Mutating a nanobody against a putative AraC family regulator

The target is a putative AraC family transcriptional regulator from Paenibacillaceae, possibly a single domain of it: MVLELQRYMEWRYSESITVRSLAAQVHLTPSYLIRLFKEHTGYTPGQYLLRIRLKAAARYLQESDLPIKAIAEKIGFNSIHYFTRRFKHQYGDSPASWRKKLVI

The starting nanobody, numbered sequentially along its chain, is: QVQLVESGGGLVQPGGRLRLSCAASGFILPPEVMQWYRQSPGTERELVAAIYTEDGETDYGDSVKGRFTISRDNAKTTVYLEMNSLKPEDTATYYCSAIADAEHYWGRGTQVTVSS

In silico complex, binder last:
Amino acid sequence: MVLELQRYMEWRYSESITVRSLAAQVHLTPSYLIRLFKEHTGYTPGQYLLRIRLKAAARYLQESDLPIKAIAEKIGFNSIHYFTRRFKHQYGDSPASWRKKLVI
Amino acid sequence: QVQLVESGGGLVQPGGRLRLSCAASGFILPPEVMQWYRQSPGTERELVAAIYTEDGETDYGDSVKGRFTISRDNAKTTVYLEMNSLKPEDTATYYCSAIADAEHYWGRGTQVTVSS
Repeated sequence: MVLELQRYMEWRYSESITVRSLAAQVHLTPSYLIRLFKEHTGYTPGQYLLRIRLKAAARYLQESDLPIKAIAEKIGFNSIHYFTRRFKHQYGDSPASWRKKLVI
Repeated sequence: QVQLVESGGGLVQPGGRLRLSCAASGFILPPEVMQWYRQSPGTERELVAAIYTEDGETDYGDSVKGRFTISRDNAKTTVYLEMNSLKPEDTATYYCSAIADAEHYWGRGTQVTVSS
């Protein structure tokens, strides 16, 4: 059940995914799904999705010349400011700075 | 059901001040960030201010920095925007926004009009 949702989120991370939509897929209440998902993974569904999206952002930064705003939109972020902050928390630098520091 | 309800908008003269409030309810998990956006007719919504729950850090749009202040109450259920030295260019619909568990939520907005 949780593993199945993890695979679904990894496949569709760029789409609108909500706790309510995930809970509906497995016939649980949103509150119960949050607890169950966190017990199994250590993250809420939203925290898990965020980690997937940020990892995808890192790949786009390495593999393309797409503008930061375009990357944020492509991976499912609605706020470039929130994306930039969360990326910095996870990777230690802003997306732009992190991309500049890549060494081949 | 998540609700974000803005209040405190109105008509004010240039150089004036207003305080906007956003009452938040219905979140299963607390918001990670609370924000104010604004939009004038014919333009895109722009970030005005943000406050982050984890560390209380704030961020501001360039056009309002030094004039506007975002804050929240101790229960983190109400977010404020203190607007000082208001200009006609600040005329817009102001929207409260929140991000919780990767979901982006919006209020209905409150109108601020700065005119002599």

Every structure and effect on binding described here is a computer prediction, not a measurement.

What happens to binding if we put Ile99Leu into the nanobody's CDR3? It is predicted to weaken. Ile99 rests against the target's Tyr82, whereas the leucine variant cannot be placed reliably on the target. The two side chains are equally large and hydrophobic, so isoleucine's branching near the backbone may be what matters.

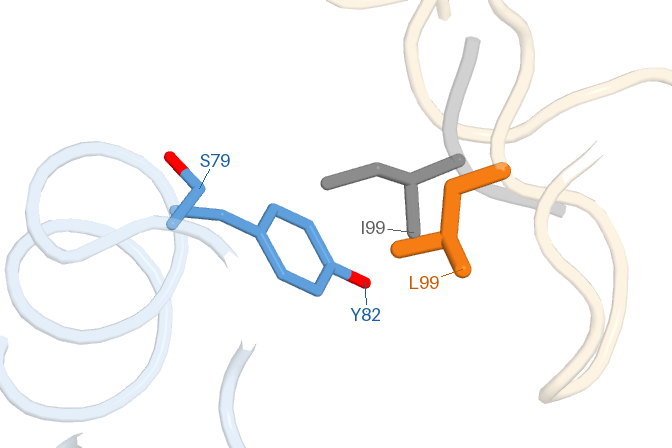
Ile99Leu near Ser79 and Tyr82, with the old side chain in gray, the new one in orange and target residues in blue. These views use one predicted model apiece and draw its polar contacts as dashes; some don't hold up in repeat predictions, and the text doesn't count them.

Does binding get better or worse with Leu29Phe in CDR1 and Asp55Asn in CDR2? Worse, the prediction says. Leu29 packs against the target's Ile34 and Thr44, and Asp55 forms a salt bridge with its Arg85. The variant has no dependable pose, and either the bulkier ring or the lost charge could be responsible.

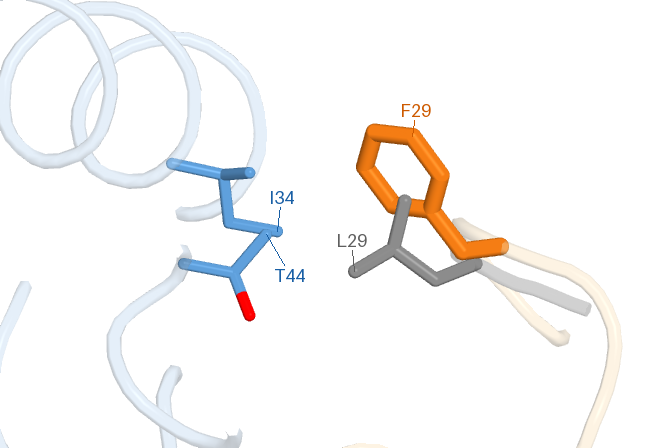
Leu29Phe beside the target's Ile34 and Thr44.

Is Asp55Asn with Ala102Phe a stronger binder, a weaker one, or no different? A much weaker one, as modelled, with no clear binding position. Besides the salt bridge, this pair gives up the small CDR3 alanine lying against the target's Gly46. A phenyl ring may not fit there, though neither mutation is tested alone.

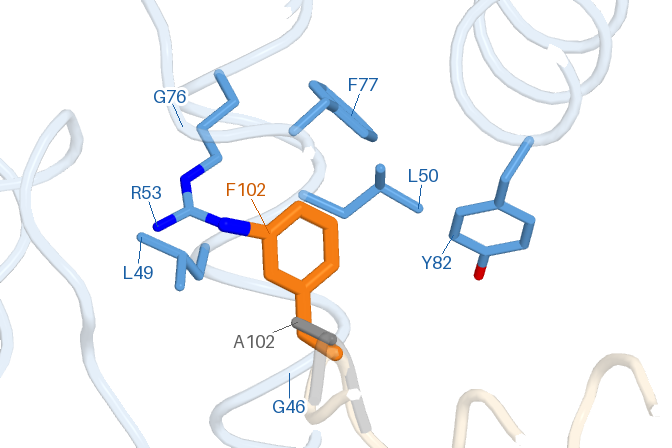
Ala102Phe with the target's Gly46, Leu49, Leu50 and Tyr82.

What if we go with Asp101Tyr and Glu103Asn, both in CDR3? Predicted binding falls sharply. Asp101 hydrogen-bonds to the target's Thr44 and the backbone of Gly46, while Glu103 lies against its Thr18. The new pose is uncertain, but removing both acids and adding a large ring plausibly unseats the loop.

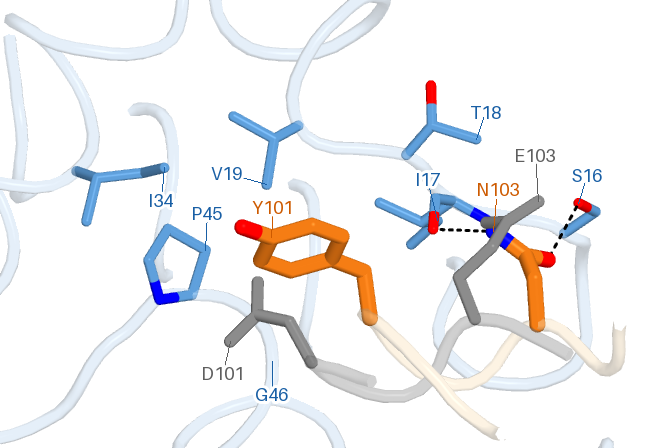
Asp101Tyr and Glu103Asn near the target's Thr18, Val19 and Gly46.

Would Tyr52Trp in CDR2, together with Asp101Asn, help or hurt binding? Most likely neither, by the prediction. Tyr52 packs on the target's Arg85, and tryptophan extends this to His81 and Tyr82. Asn101 keeps the aspartate's hydrogen bonds, and the nanobody's Asp59 gains one to His81. However, its Val33 and His104 lose touch with the target's Tyr82 and Asn78, respectively, so gains and losses may cancel. The starting nanobody remains the best design so far.

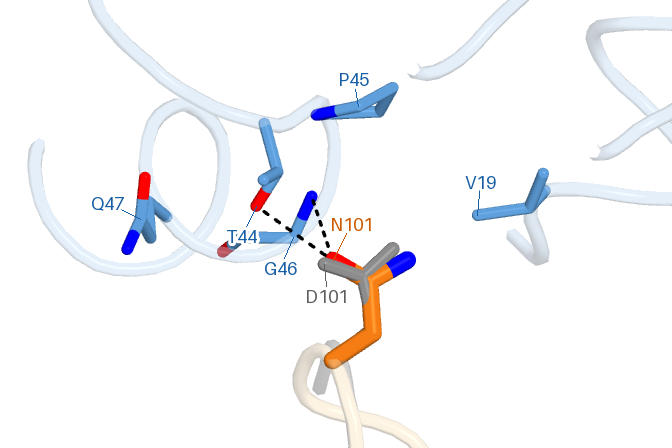
Asp101Asn beside the target's Thr44, Pro45 and Gly46.

Where does Ile99Leu with Asp101Arg belong: stronger, weaker or unchanged? Much weaker, in the prediction, and without a trustworthy pose. The drop exceeds that of Ile99Leu alone, suggesting that a long, positive arginine is a poor substitute for the short acid bonded to the target's Thr44 and Gly46.

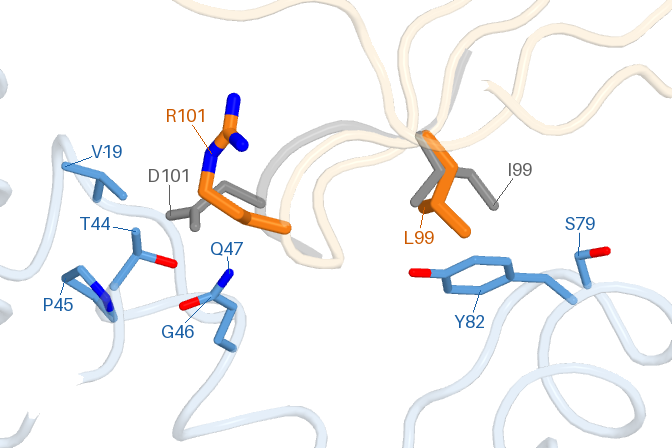
Asp101Arg and Ile99Leu laid onto the earlier design's pose, near the target's Thr44, Gly46 and Tyr82.

What do Glu54Asp in CDR2 and His104Glu in CDR3 do to binding? Very little is expected to change. Glu54 only grazes the target's Arg86, while Asp54 forms a salt bridge with Arg85. Glu104 replaces packing on the target's Asn78 with a hydrogen bond, and the nanobody's Asp59 again bonds to His81. Since the nanobody's Asp55 and Glu57 already pair with Arg85, another acid may add little. Neither mutation is kept.

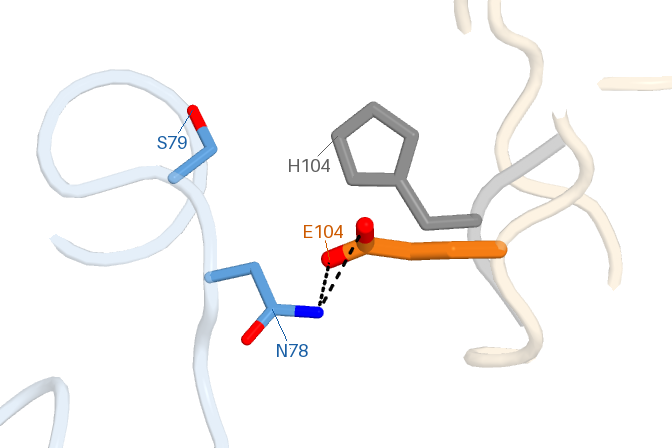
His104Glu beside the target's Asn78 and Ser79.

Is binding better or worse with Asp101Asn by itself? The computed answer is worse, with no settled pose. Asparagine could still bond to the target's Thr44 and Gly46 when Trp52 accompanied it, so its shape seems acceptable. Perhaps the charged aspartate makes firmer hydrogen bonds, and tryptophan masked their weakening.

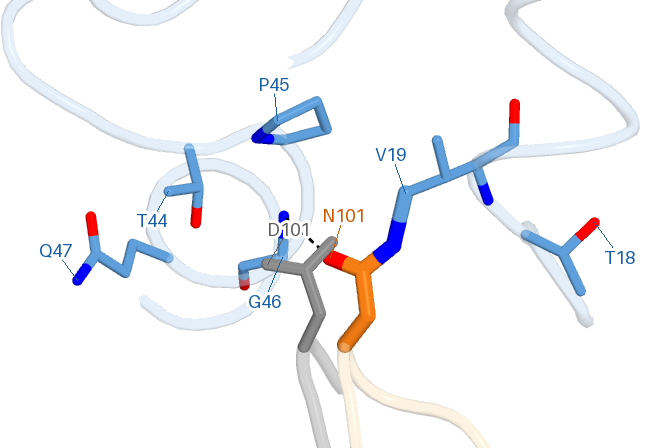
Asp101Asn with the target's Thr44, Gly46 and Gln47.

Do Ile28Leu and Glu32Asp, both in CDR1, make a stronger binder, a weaker one, or much the same? A stronger one, as predicted. Ile28 packs on the target's Pro30, whereas Leu28 meets Ile34 on the same helix. Asp32 keeps the glutamate's hydrogen bond and packing with the target's Tyr82, using a shorter, less flexible side chain. Either could help, and both go forward in the new best design so far.

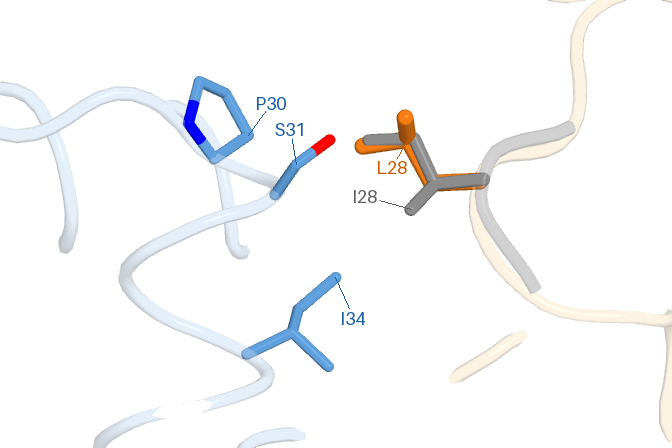
Ile28Leu near the target's Pro30, Ser31 and Ile34.

What happens if we now add Tyr52Trp alone? Modelled binding improves. The larger ring covers the target's His81 and Tyr82 as well as Arg85, and the nanobody's Asp59 hydrogen-bonds to His81. That bond also appears in trials with no net gain, so the broader packing is the likelier cause. Trp52 is kept.

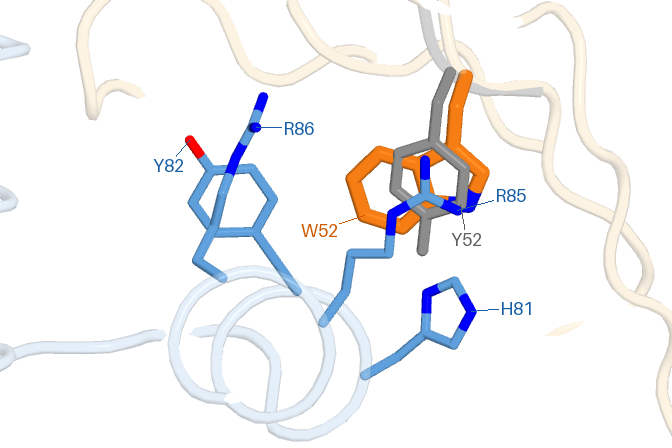
Tyr52Trp with the target's His81, Tyr82, Arg85 and Arg86.

Will the His104Tyr variant hold the target more tightly or more loosely? Probably neither, as computed. In the best design so far, His104 just brushes the target's Asn78 and Ser79. Tyrosine packs against both and hydrogen-bonds to the Asn78 backbone, yet these added contacts bring no clear benefit, and this variant is set aside.

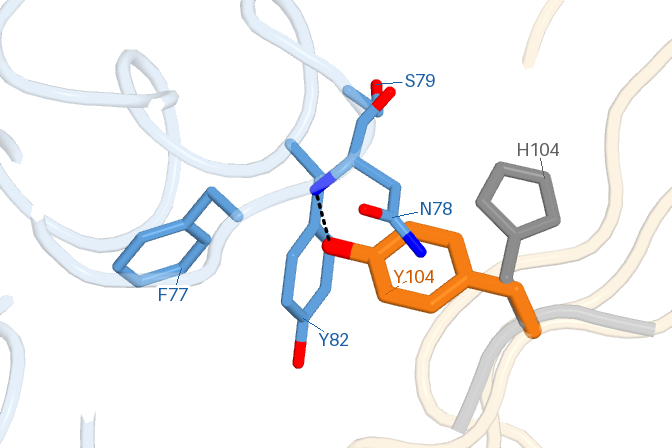
His104Tyr beside the target's Phe77, Asn78 and Ser79.

How would you sort Leu28Arg with Glu103Ser: stronger, weaker or no change? Far weaker, according to the prediction. Arg28 trades the hydrophobic contact with the target's Ile34 for Pro30 and brings its positive charge close to the target's Arg20. Ser103 hardly reaches Thr18, where glutamate packed, and the nanobody's Trp52 loses contact with His81. Both repulsion and lost packing may contribute.

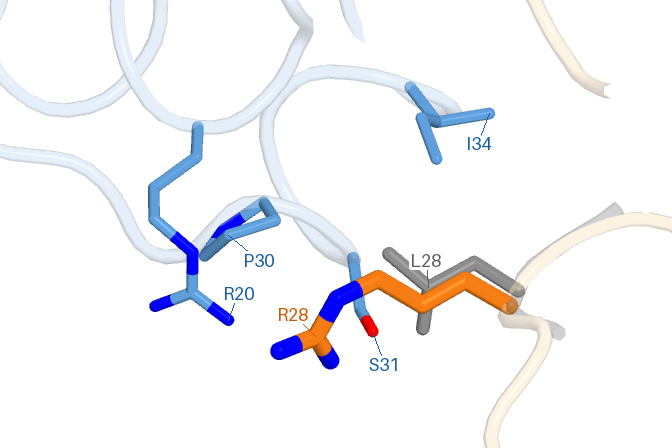
Leu28Arg near the target's Arg20, Pro30 and Ile34.

What comes of combining Ala102Ser with His104Tyr? Binding is predicted to improve. Serine retains alanine's packing on the target's Gly46 and adds a hydrogen bond to its backbone. Tyr104 packs on Asn78 and bonds to that residue's backbone, while the nanobody's Glu103 gains a bond to the backbone of the target's Val19. Because His104Tyr alone changed little, serine probably makes the difference, by itself or with tyrosine. Both join the best design so far.

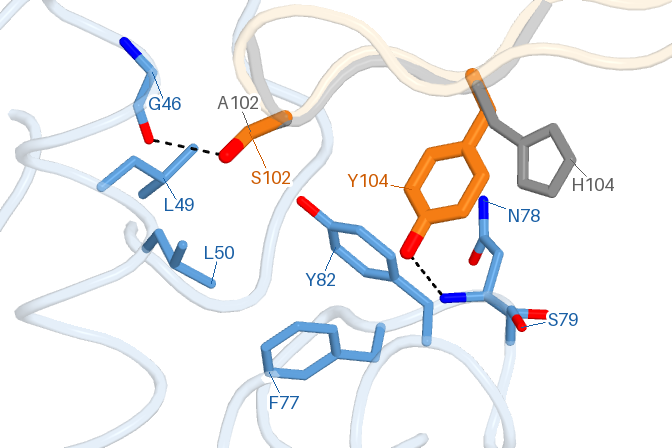
Ala102Ser and His104Tyr with the target's Gly46, Asn78 and Ser79.

Is the Ser102Gly variant likely to bind better or worse? Much worse, as modelled. Glycine loses the hydrogen bond to the target's Gly46 and most of the packing, and a new contact between the nanobody's Tyr104 and the target's Ser79 does not compensate. Having no side chain may also leave CDR3 too flexible.

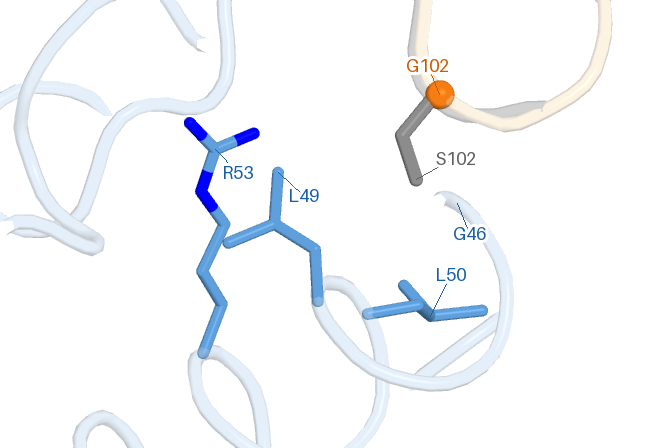
Ser102Gly near the target's Gly46, Leu49 and Leu50.

Does Leu28Met count as stronger, weaker or unchanged? Essentially unchanged, in predicted binding. Methionine keeps leucine's contact with the target's Ile34 and also reaches Pro30. This patch seems to accept either hydrophobic side chain, and Leu28 stays.

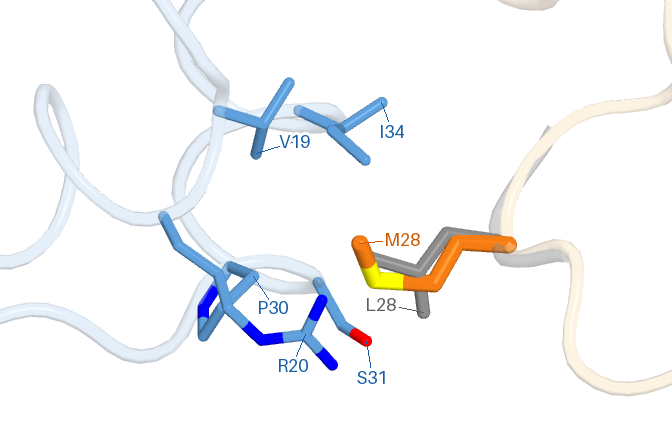
Leu28Met beside the target's Pro30 and Ile34.

What happens to binding with Asp32Tyr? It is expected to weaken greatly. In the best design so far, Asp32 both hydrogen-bonds to the target's Tyr82 and forms a salt bridge with Arg86. Tyrosine only packs on Tyr82, and the nanobody's Val33 loses its own contact there. A bulky neutral ring apparently cannot replace an acid beside this arginine.

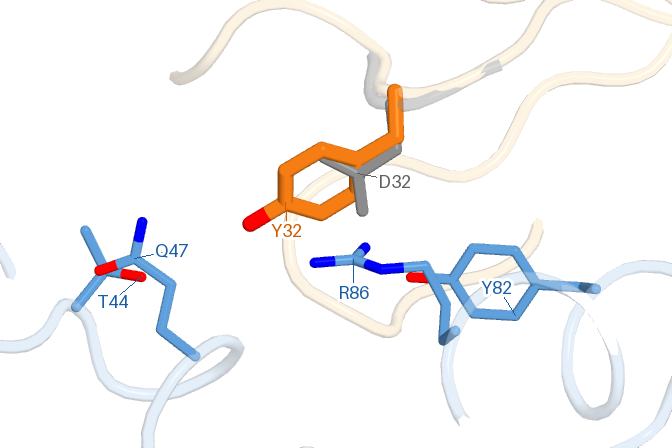
Asp32Tyr with the target's Tyr82 and Arg86.

Do Ala50Lys and Glu57Thr, both in CDR2, move binding up or down? Steeply down, in the prediction, leaving no reliable pose. Ala50 lies at the fringe of the target's His81, and Glu57 forms a salt bridge with its Arg85. Removing that acid and adding a long positive side chain could each be costly near this basic helix.

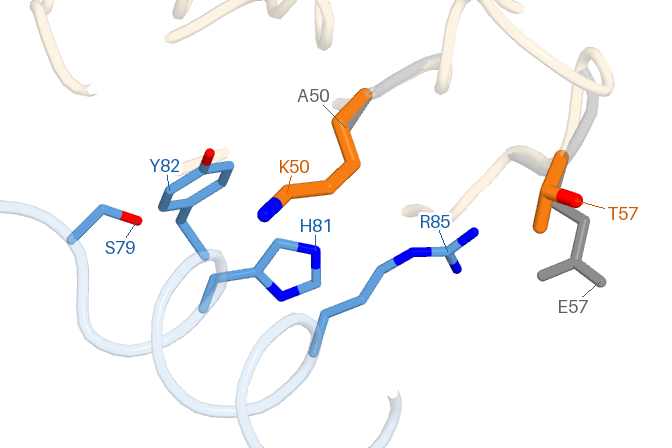
Glu57Thr and Ala50Lys laid onto the earlier design's pose, near the target's His81 and Arg85.

Is Glu103Met a stronger binder, a weaker one, or neither? A far weaker one, as computed. Glu103 packs on the target's Thr18 and hydrogen-bonds to the backbone of Val19. Methionine touches both residues but lacks the carboxylate, which suggests that packing alone is insufficient here.

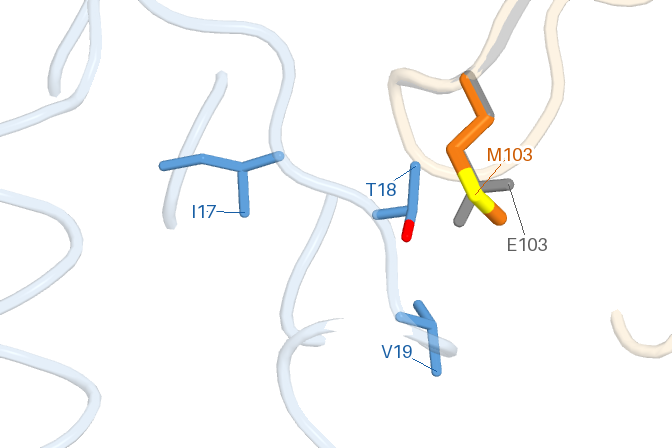
Glu103Met beside the target's Ile17, Thr18 and Val19.

The best design overall carries Ile28Leu, Glu32Asp, Tyr52Trp, Ala102Ser and His104Tyr. It has a confidently modelled interface and is predicted to bind far better than the starting nanobody. Its sequence is: QVQLVESGGGLVQPGGRLRLSCAASGFLLPPDVMQWYRQSPGTERELVAAIWTEDGETDYGDSVKGRFTISRDNAKTTVYLEMNSLKPEDTATYYCSAIADSEYYWGRGTQVTVSS

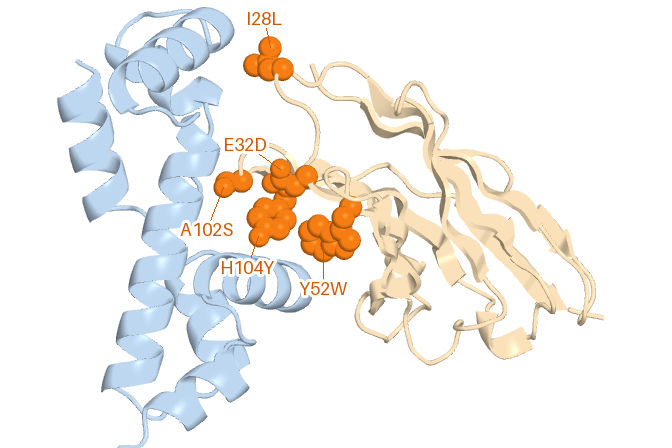
The whole final complex, with the target in pale blue, the nanobody in pale orange and side chains that differ from the start as orange spheres.

So what does this target want from a binder? Around its His81, Tyr82, Arg85 and Arg86, the predictions favor broad packing bordered by acids. The nanobody's Trp52 supplies a large ring, Val33 and Ile99 meet Tyr82, and framework Leu47 and CDR2 Asp59 meet His81. Its Asp32 pairs with Arg86, and Asp55 and Glu57 with Arg85, although those last two acids were only replaced alongside other mutations.

In CDR3, the predictions favor polar side chains that can bond to the target's backbone: Asp101 and a small Ser102 at Gly46, and Glu103 at Val19. Position 104 is more forgiving, with histidine, glutamate and tyrosine all seemingly tolerated. In CDR1, hydrophobic side chains suit the target's Ile34, with leucine or methionine at position 28 and leucine at 29.

The predictions argue against leucine at nanobody position 99, glycine at 102, and losing the acids at 32, 101 or 103. Variants with positive charges at 28, 50 or 101, or aromatic rings at 29, 101 or 102, also fare poorly, though each includes a second mutation. Extra contacts alone do not guarantee better predicted binding.